A phenylalanine sits in a loop of elongation factor 1-beta from Sulfolobales, next to strands bearing other hydrophobic side chains and near a second, acidic loop. An 87-residue minibinder meets this site with its fourth and fifth helices.

Target sequence: MTDVLVVLKVFPDSDEVNLDNLYTDISSKLPKEYKIIRKETEPIAFGLNALILYVQMPEQTEGGTDNLEEVVNNIQGVSHAEVVGITRLGF

Starting binder: MSIERKLFEAVSEDNLDETYEILKQYDEEVAKKLVDFLKRHEGSYMFKLFKLLMKRLILQVEKRPEGEGPTKEELQHVLDILRKEAQ

Computed backbone of the complex, before any changes:
């Protein structure tokens, strides 16, 4: 069984979005096969932070990471979500 | 209405012409580069990121003494972030 670790960068929709609440909402809406194993905030500028999610998912996931991005991009409070890294796990 | 509020409103409405006219009062070179960048990336999320960054910057500028607007360095920083995210 081979999993990948996907690094997803999430920009909030406004300066009023609480990133902890956003994380909780994202976590509740992802398919069970997508496991968020770590989250971080990344300072961007002027007090704005992005949410960085480390998502473990099966390598053979149909469509790759497209569904992960689509689900997160459709969540209220998300301006944009983009995969910025993929690393194979296992062996 | 303060110039900072006019800028906030112009940015919020995606009014690039008014945004340029206001920003050039602080630094014309960076203002032109920012607007030219945004025009080249029309329809992308770069507009959303620009609005988010500018709204945050304006909130900081509003806390400054009257007459102290965004600096050239701050506007350049916005442009640098946008260029990085567009790659």
């Amino acid at each position: 069984m081979t999993d990948v670790l996907v690094v997803l960068k999430v920009f909030p929709d406004s300066d009023e979005v609480n990133l902890d609440n956003l994380y909780t909402d994202i976590s509740s809406k992802l398919p069970k096969e997508y496991k968020i194993i770590r989250k971080e905030t990344e300072p961007i500028a002027f007090g704005l932070n992005a949410l960085i999610l480390y998502v473990q998912m099966p390598e053979q996931t149909e469509g790759g990471t497209d569904n992960l991005e689509e689900v997160v991009n459709n969540i209220q409070g998300v301006s944009h979500a983009e995969v910025v890294g993929i690393t194979r796990l296992g062996f | 209405m303060s110039i900072e509020r006019k800028l906030f409103e112009a940015v919020s409405e995606d009014n690039l012409d008014e945004t340029y006219e206001i920003l050039k009062q602080y630094d014309e070179e960076v203002a032109k580069k920012l607007v030219d960048f945004l025009k080249r990336h029309e329809g992308s999320y770069m507009f959303k990121l620009f609005k988010l960054l500018m709204k945050r910057l304006i909130l900081q500028v509003e806390k400054r003494p009257e007459g102290e607007g965004p600096t050239k360095e701050e506007l350049q920083h916005v442009l640098d972030i946008l260029r990085k995210e567009a790659q």

All structures and binding effects here are model predictions, and experiments might show something different. Each mutant is compared with the reference, the best design so far, which is initially the starting binder.

Carrying H77D, the complex is predicted to be about as stable as the reference. His77, on binder helix 5, rests against the target's Phe46, while aspartate only grazes the ring, suggesting that this contact is dispensable.

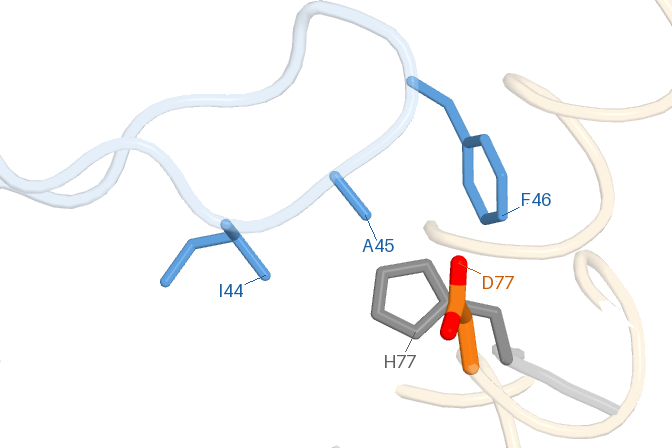
H77D beside target Ile44, Ala45 and Phe46, with the old side chain gray, the new one orange and target residues blue. Throughout, dashed lines are the polar contacts of just the one model drawn; only those that persist from model to model count as bonds in the text.

In mutant L52K, predicted binding is sharply diminished. Leu52, on binder helix 4, lies against target Ser14 and Leu48, and with lysine the binder cannot be placed reliably. Burying a charge beside the target's leucine may be too costly.

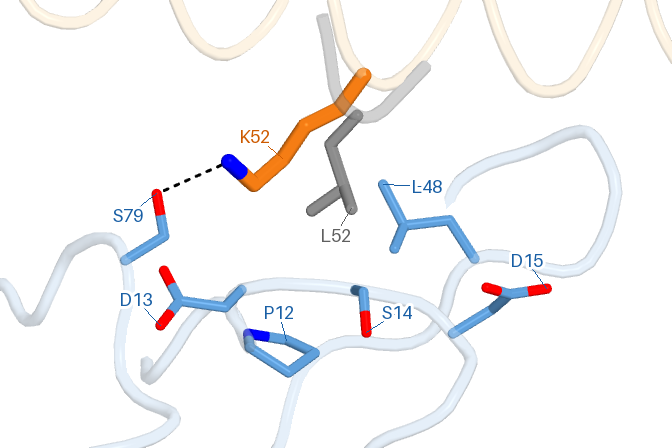
L52K near target Ser14, Asp15 and Leu48.

L52F classifies as strongly affinity-reducing in the prediction. Again no convincing binding arrangement emerges. Phenylalanine is hydrophobic like the leucine it replaces, so its bulk or shape probably fits poorly beside target Ser14 and Leu48.

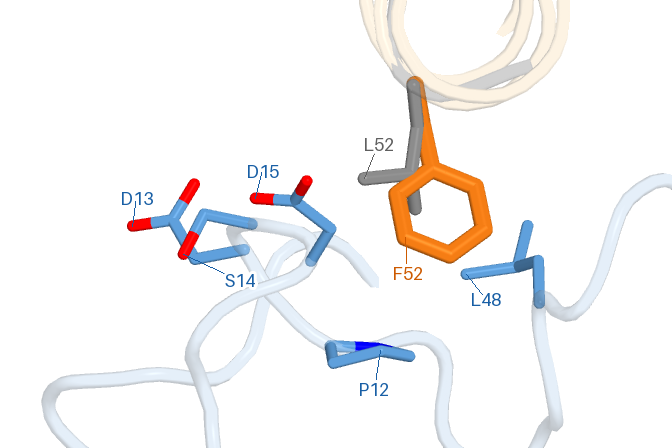
L52F laid onto the earlier design's pose, near target Ser14 and Leu48.

In a word, the forecast for L52T/E74W is worse. Binder Thr52 keeps leucine's partners and adds target Asp15, while Trp74 on helix 5 leans on target Phe46, which glutamate only brushed. These contacts do not explain the loss, and neither substitution can be blamed alone.

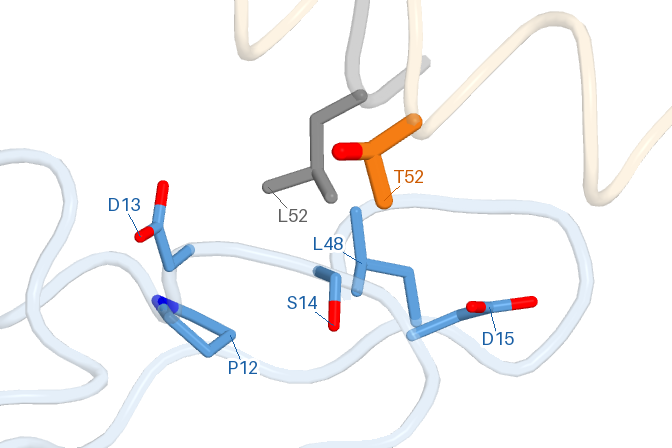
L52T near target Ser14, Asp15 and Leu48.

With R56E on the binder, computed affinity increases over the reference. Arg56, on helix 4, forms a salt bridge with target Asp15 and a hydrogen bond to the backbone of target Phe46. Glutamate instead lies against Ser14 and Asp15 and hydrogen-bonds to the latter's backbone, while binder Tyr45 gains contact with target Glu82. Trading a salt bridge for neighboring negative charges looks unfavorable, so the contacts explain the gain only partly. R56E is carried forward.

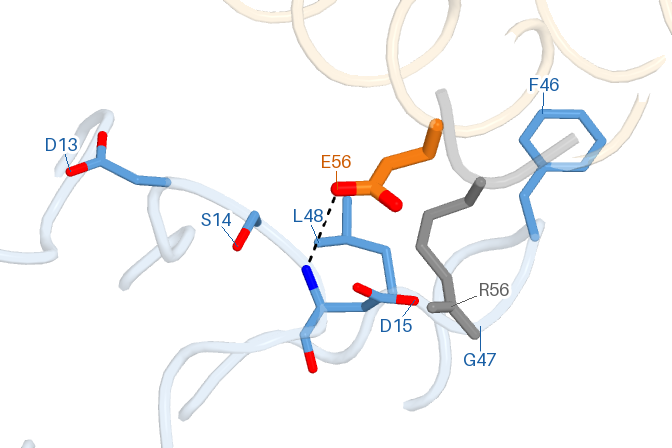
R56E among target Ser14, Asp15 and Phe46.

With L59K in place, the binder is expected to bind better. Leu59, on helix 4, has no consistent partner on the target, whereas lysine forms a salt bridge with target Asp15. Its positive charge plausibly suits the acidic loop and may offset binder Glu56 nearby. The reference becomes R56E/L59K.

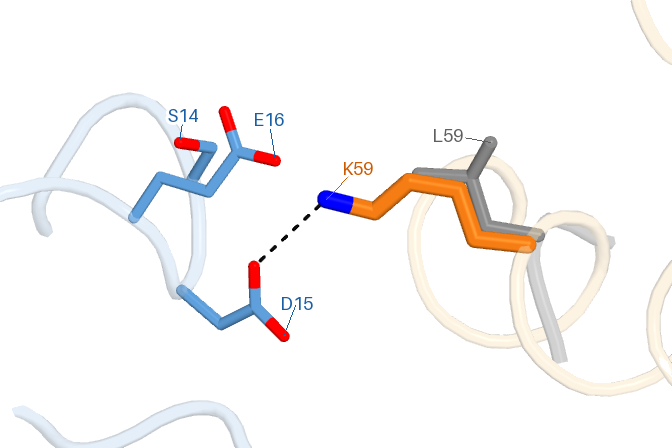
L59K beside target Ser14, Asp15 and Glu16.

Carrying L52F/K59Q, the modelled complex appears far less stable. In the reference, binder Leu52 touches target Asp13 and Leu48, and Lys59 pairs with target Asp15; the mutant has no dependable placement. Glutamine removes the charge, but L52F was already damaging alone, so the cost of K59Q is unclear.

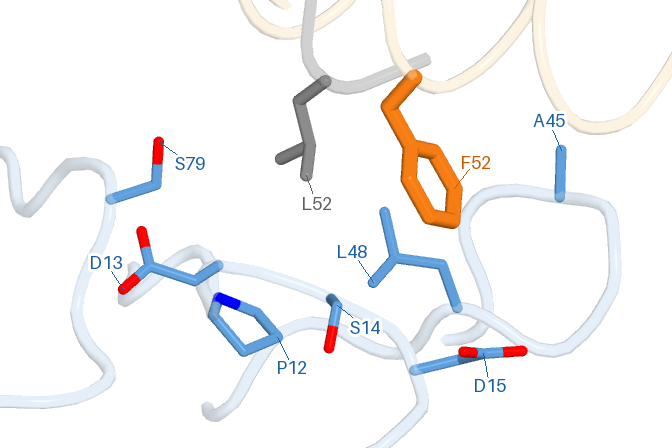
L52F near target Asp13, Leu48 and Ser79.

In mutant L57I, predicted binding is greatly diminished. Both side chains reach target Phe46 from helix 4. Binder Leu53 gains contact with that ring, but Gln60 stops resting against it and Glu56 loses target Leu48. Branching next to the backbone may disturb the local fit.

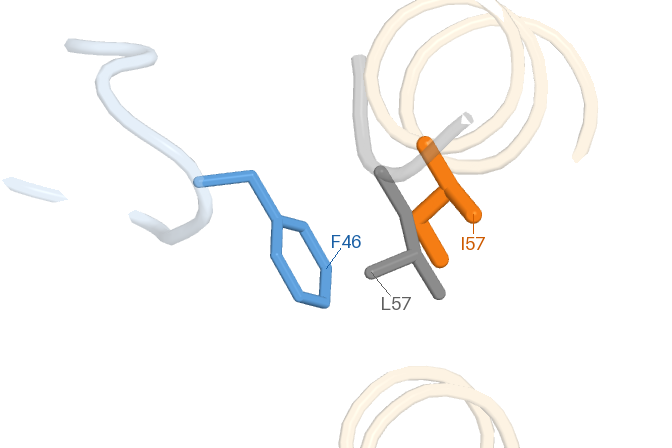
L57I against target Phe46.

L49K/L53Y classifies as roughly neutral for predicted affinity. On helix 4, Lys49 keeps leucine's contact with target Phe11, adds His80 and forms a salt bridge with Glu82. Binder Tyr53 settles against target Ile44 and Leu48, which leucine only skimmed. Binder Glu85, however, loses its salt bridge to target Lys9, along with an unfavorable approach to Glu42. Gains and losses may cancel, and the reference stays.

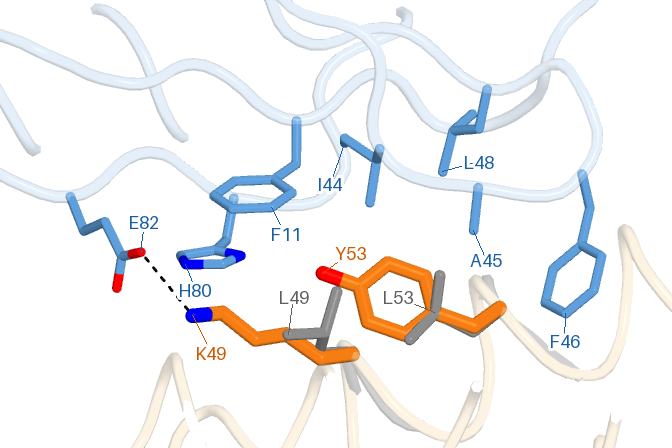
L49K/L53Y near target Phe11, Ile44, Leu48, His80 and Glu82.

The word for E74M, as computed, is worse. Binder Glu74 now lies against target Phe46, and so does methionine. Binder Glu56 and His77 even gain contacts with target Phe46 and Ala45, respectively, leaving the decline without an obvious structural cause.

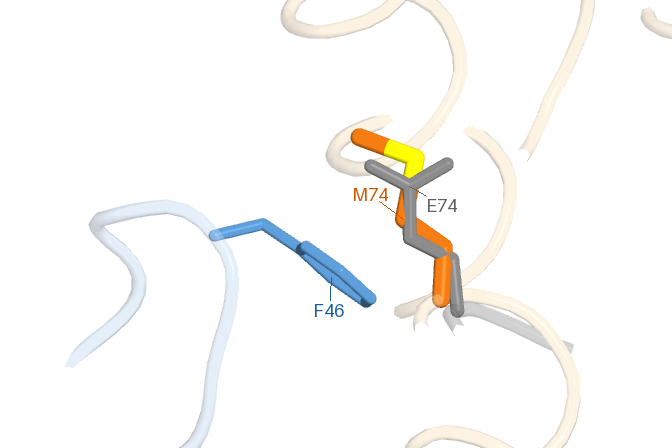
E74M beside target Phe46.

With V78E on the binder, predicted affinity falls far below the reference. This helix 5 position still touches target Phe46, but binder His77 no longer does. A carboxylate is probably a poor replacement for a small nonpolar group against the ring.

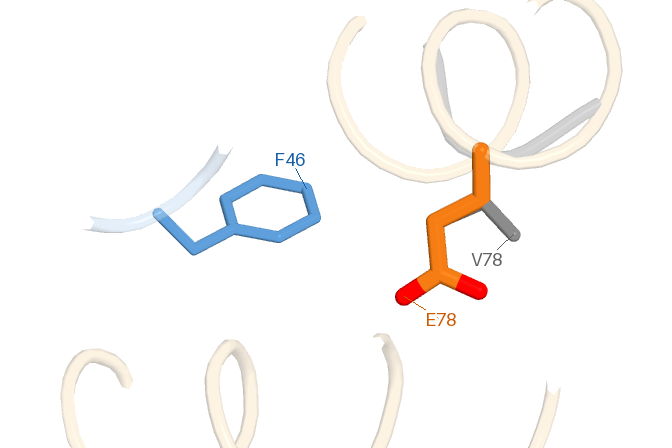
V78E against target Phe46.

With L57V in place, the binder is expected to bind much worse. Valine still reaches target Phe46, but binder Gln60 loses its hydrogen bond to that residue's backbone, and Glu56 loses target Ser14 and Leu48. Valine branches early, like isoleucine, supporting the idea that leucine's shape matters here.

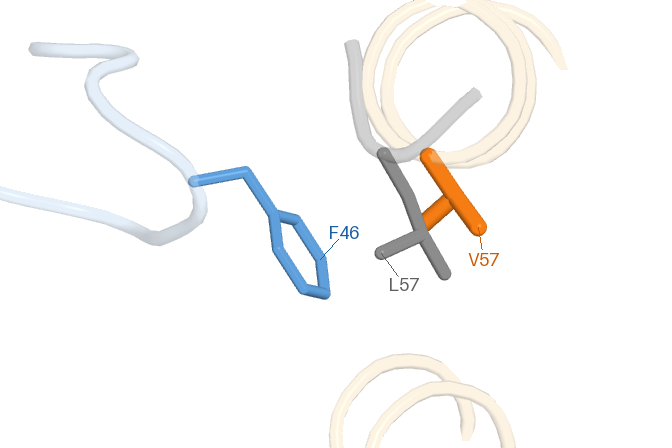
L57V beside target Phe46.

Carrying I81H, the complex is predicted to be far less stable. Both side chains meet target Ile44 from helix 5, while binder His77 loses touch with target Phe46. A polar ring likely matches Ile44 less well than an aliphatic side chain does.

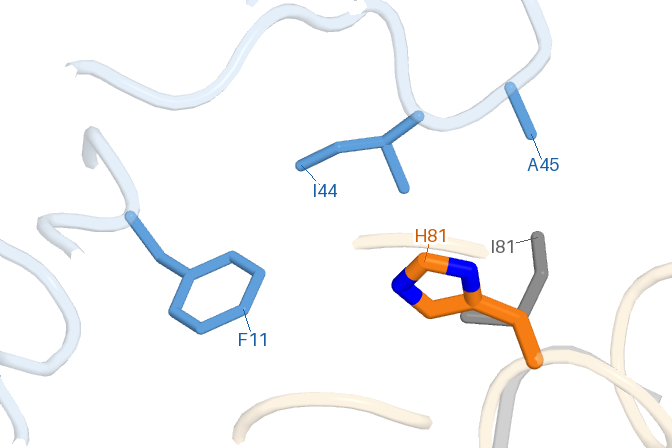
I81H near target Phe11, Ile44 and Ala45.

In mutant L53P/E74D, computed binding is severely diminished. Binder Leu53 lightly touches target Ile44, Ala45, Phe46 and Leu48, and Glu74 rests on Phe46, but the mutant yields no trustworthy arrangement. Proline could disrupt helix 4, though its effect cannot be separated from that of the shorter acid.

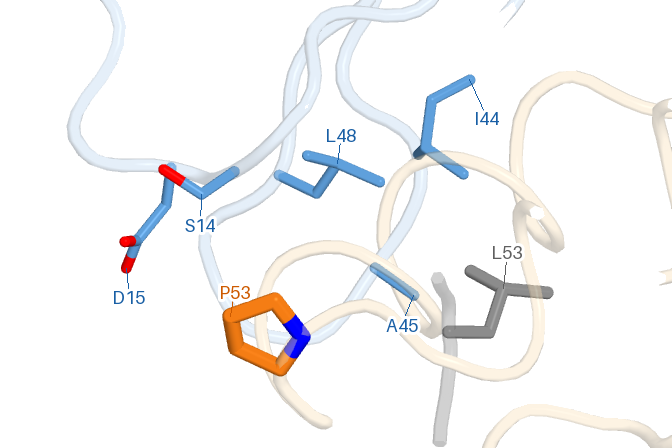
L53P laid onto the earlier design's pose, near target Ile44, Ala45 and Leu48.

L53R falls in the strongly affinity-reducing class of predictions. Leucine's light contacts give way to a complex that cannot be modelled with confidence. Since tyrosine was tolerated here alongside L49K, charge near the target's hydrophobic residues seems a likelier problem than size alone.

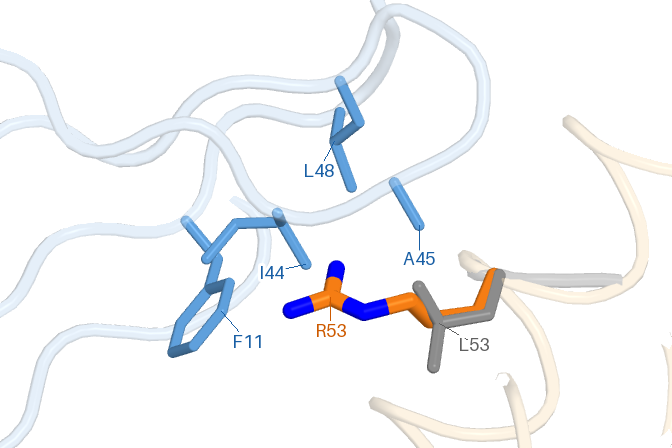
L53R laid onto the earlier design's pose, near target Phe11, Ile44 and Leu48.

Summed up in a word, the prediction for Y45R is neutral. This helix 4 position trades contact with target His80 for a salt bridge to Glu82, while binder Leu49 picks up His80. The exchange looks about even and is not kept.

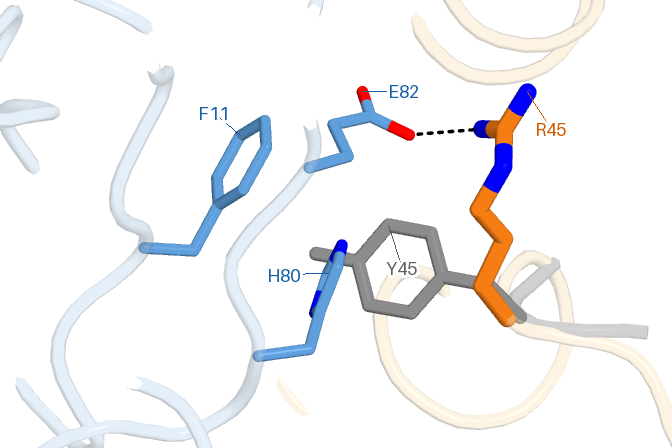
Y45R near target Phe11, His80 and Glu82.

With L52S/L57M on the binder, modelled affinity decreases. Ser52 replaces leucine's packing against target Asp13 and Leu48 with hydrogen bonds to the Asp13 backbone and Ser79, while binder Met57 stays on target Phe46. Polar bonds may not repay the lost packing, although methionine could also contribute.

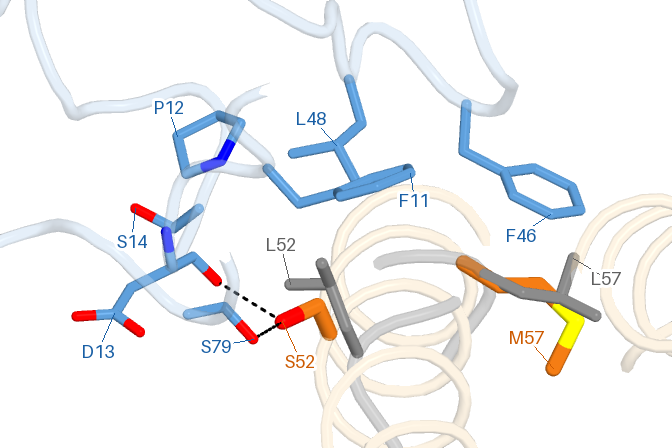
L52S/L57M near target Asp13, Phe46, Leu48 and Ser79.

With L49I/L52I in place, the binder is expected to bind better. Its Ile49 stays on target Phe11, while Ile52 keeps target Asp13 and Leu48 and adds Phe11 and Ser79. Binder Lys48 and Leu53 settle against target His80 and Phe46, respectively, and binder Glu85 is no longer close to target Glu42. Fuller packing at position 52 is a plausible cause, though neither substitution is tested alone. Both are kept.

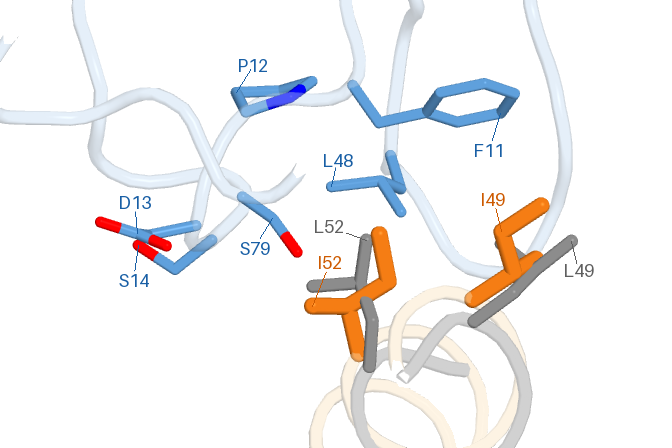
L49I/L52I near target Phe11, Asp13, Leu48 and Ser79.

The best design of the series is L49I/L52I/R56E/L59K. It has a confidently modelled interface and is predicted to bind far better than the start.

Final binder: MSIERKLFEAVSEDNLDETYEILKQYDEEVAKKLVDFLKRHEGSYMFKIFKILMKELIKQVEKRPEGEGPTKEELQHVLDILRKEAQ

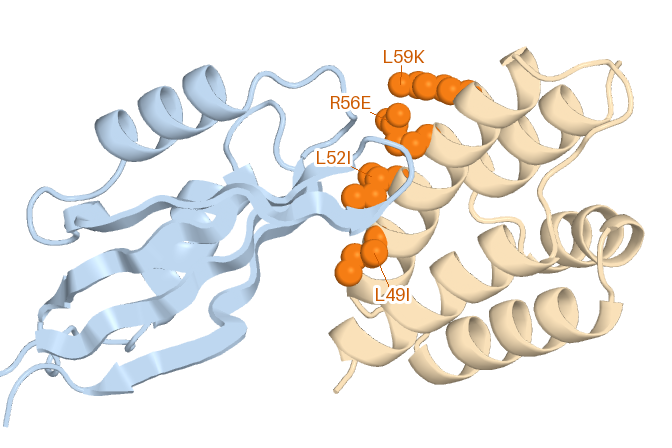
The final complex, with the target pale blue, the binder pale orange and side chains that differ from the start as orange spheres.

The predictions favor a closely fitted hydrophobic center. Target Phe46 is best served by leucine at binder position 57 and valine at 78, with Glu74 alongside and Gln60 hydrogen-bonding to its backbone. Binder Ile81 covers target Ile44, and isoleucines at 49 and 52 together suit the patch around target Phe11 and Leu48.

Around that center, they favor binder Glu56 and Lys59 facing the target's Asp15 loop, and the best design retains the salt bridge from its Glu85 to target Lys9. Binder positions 45 and 77 appear more forgiving. The changes to avoid are lysine or phenylalanine at 52, arginine at 53, isoleucine or valine at 57, glutamate at 78 and histidine at 81. At the center of this site, the predictions reward side chains that are both nonpolar and well matched in shape.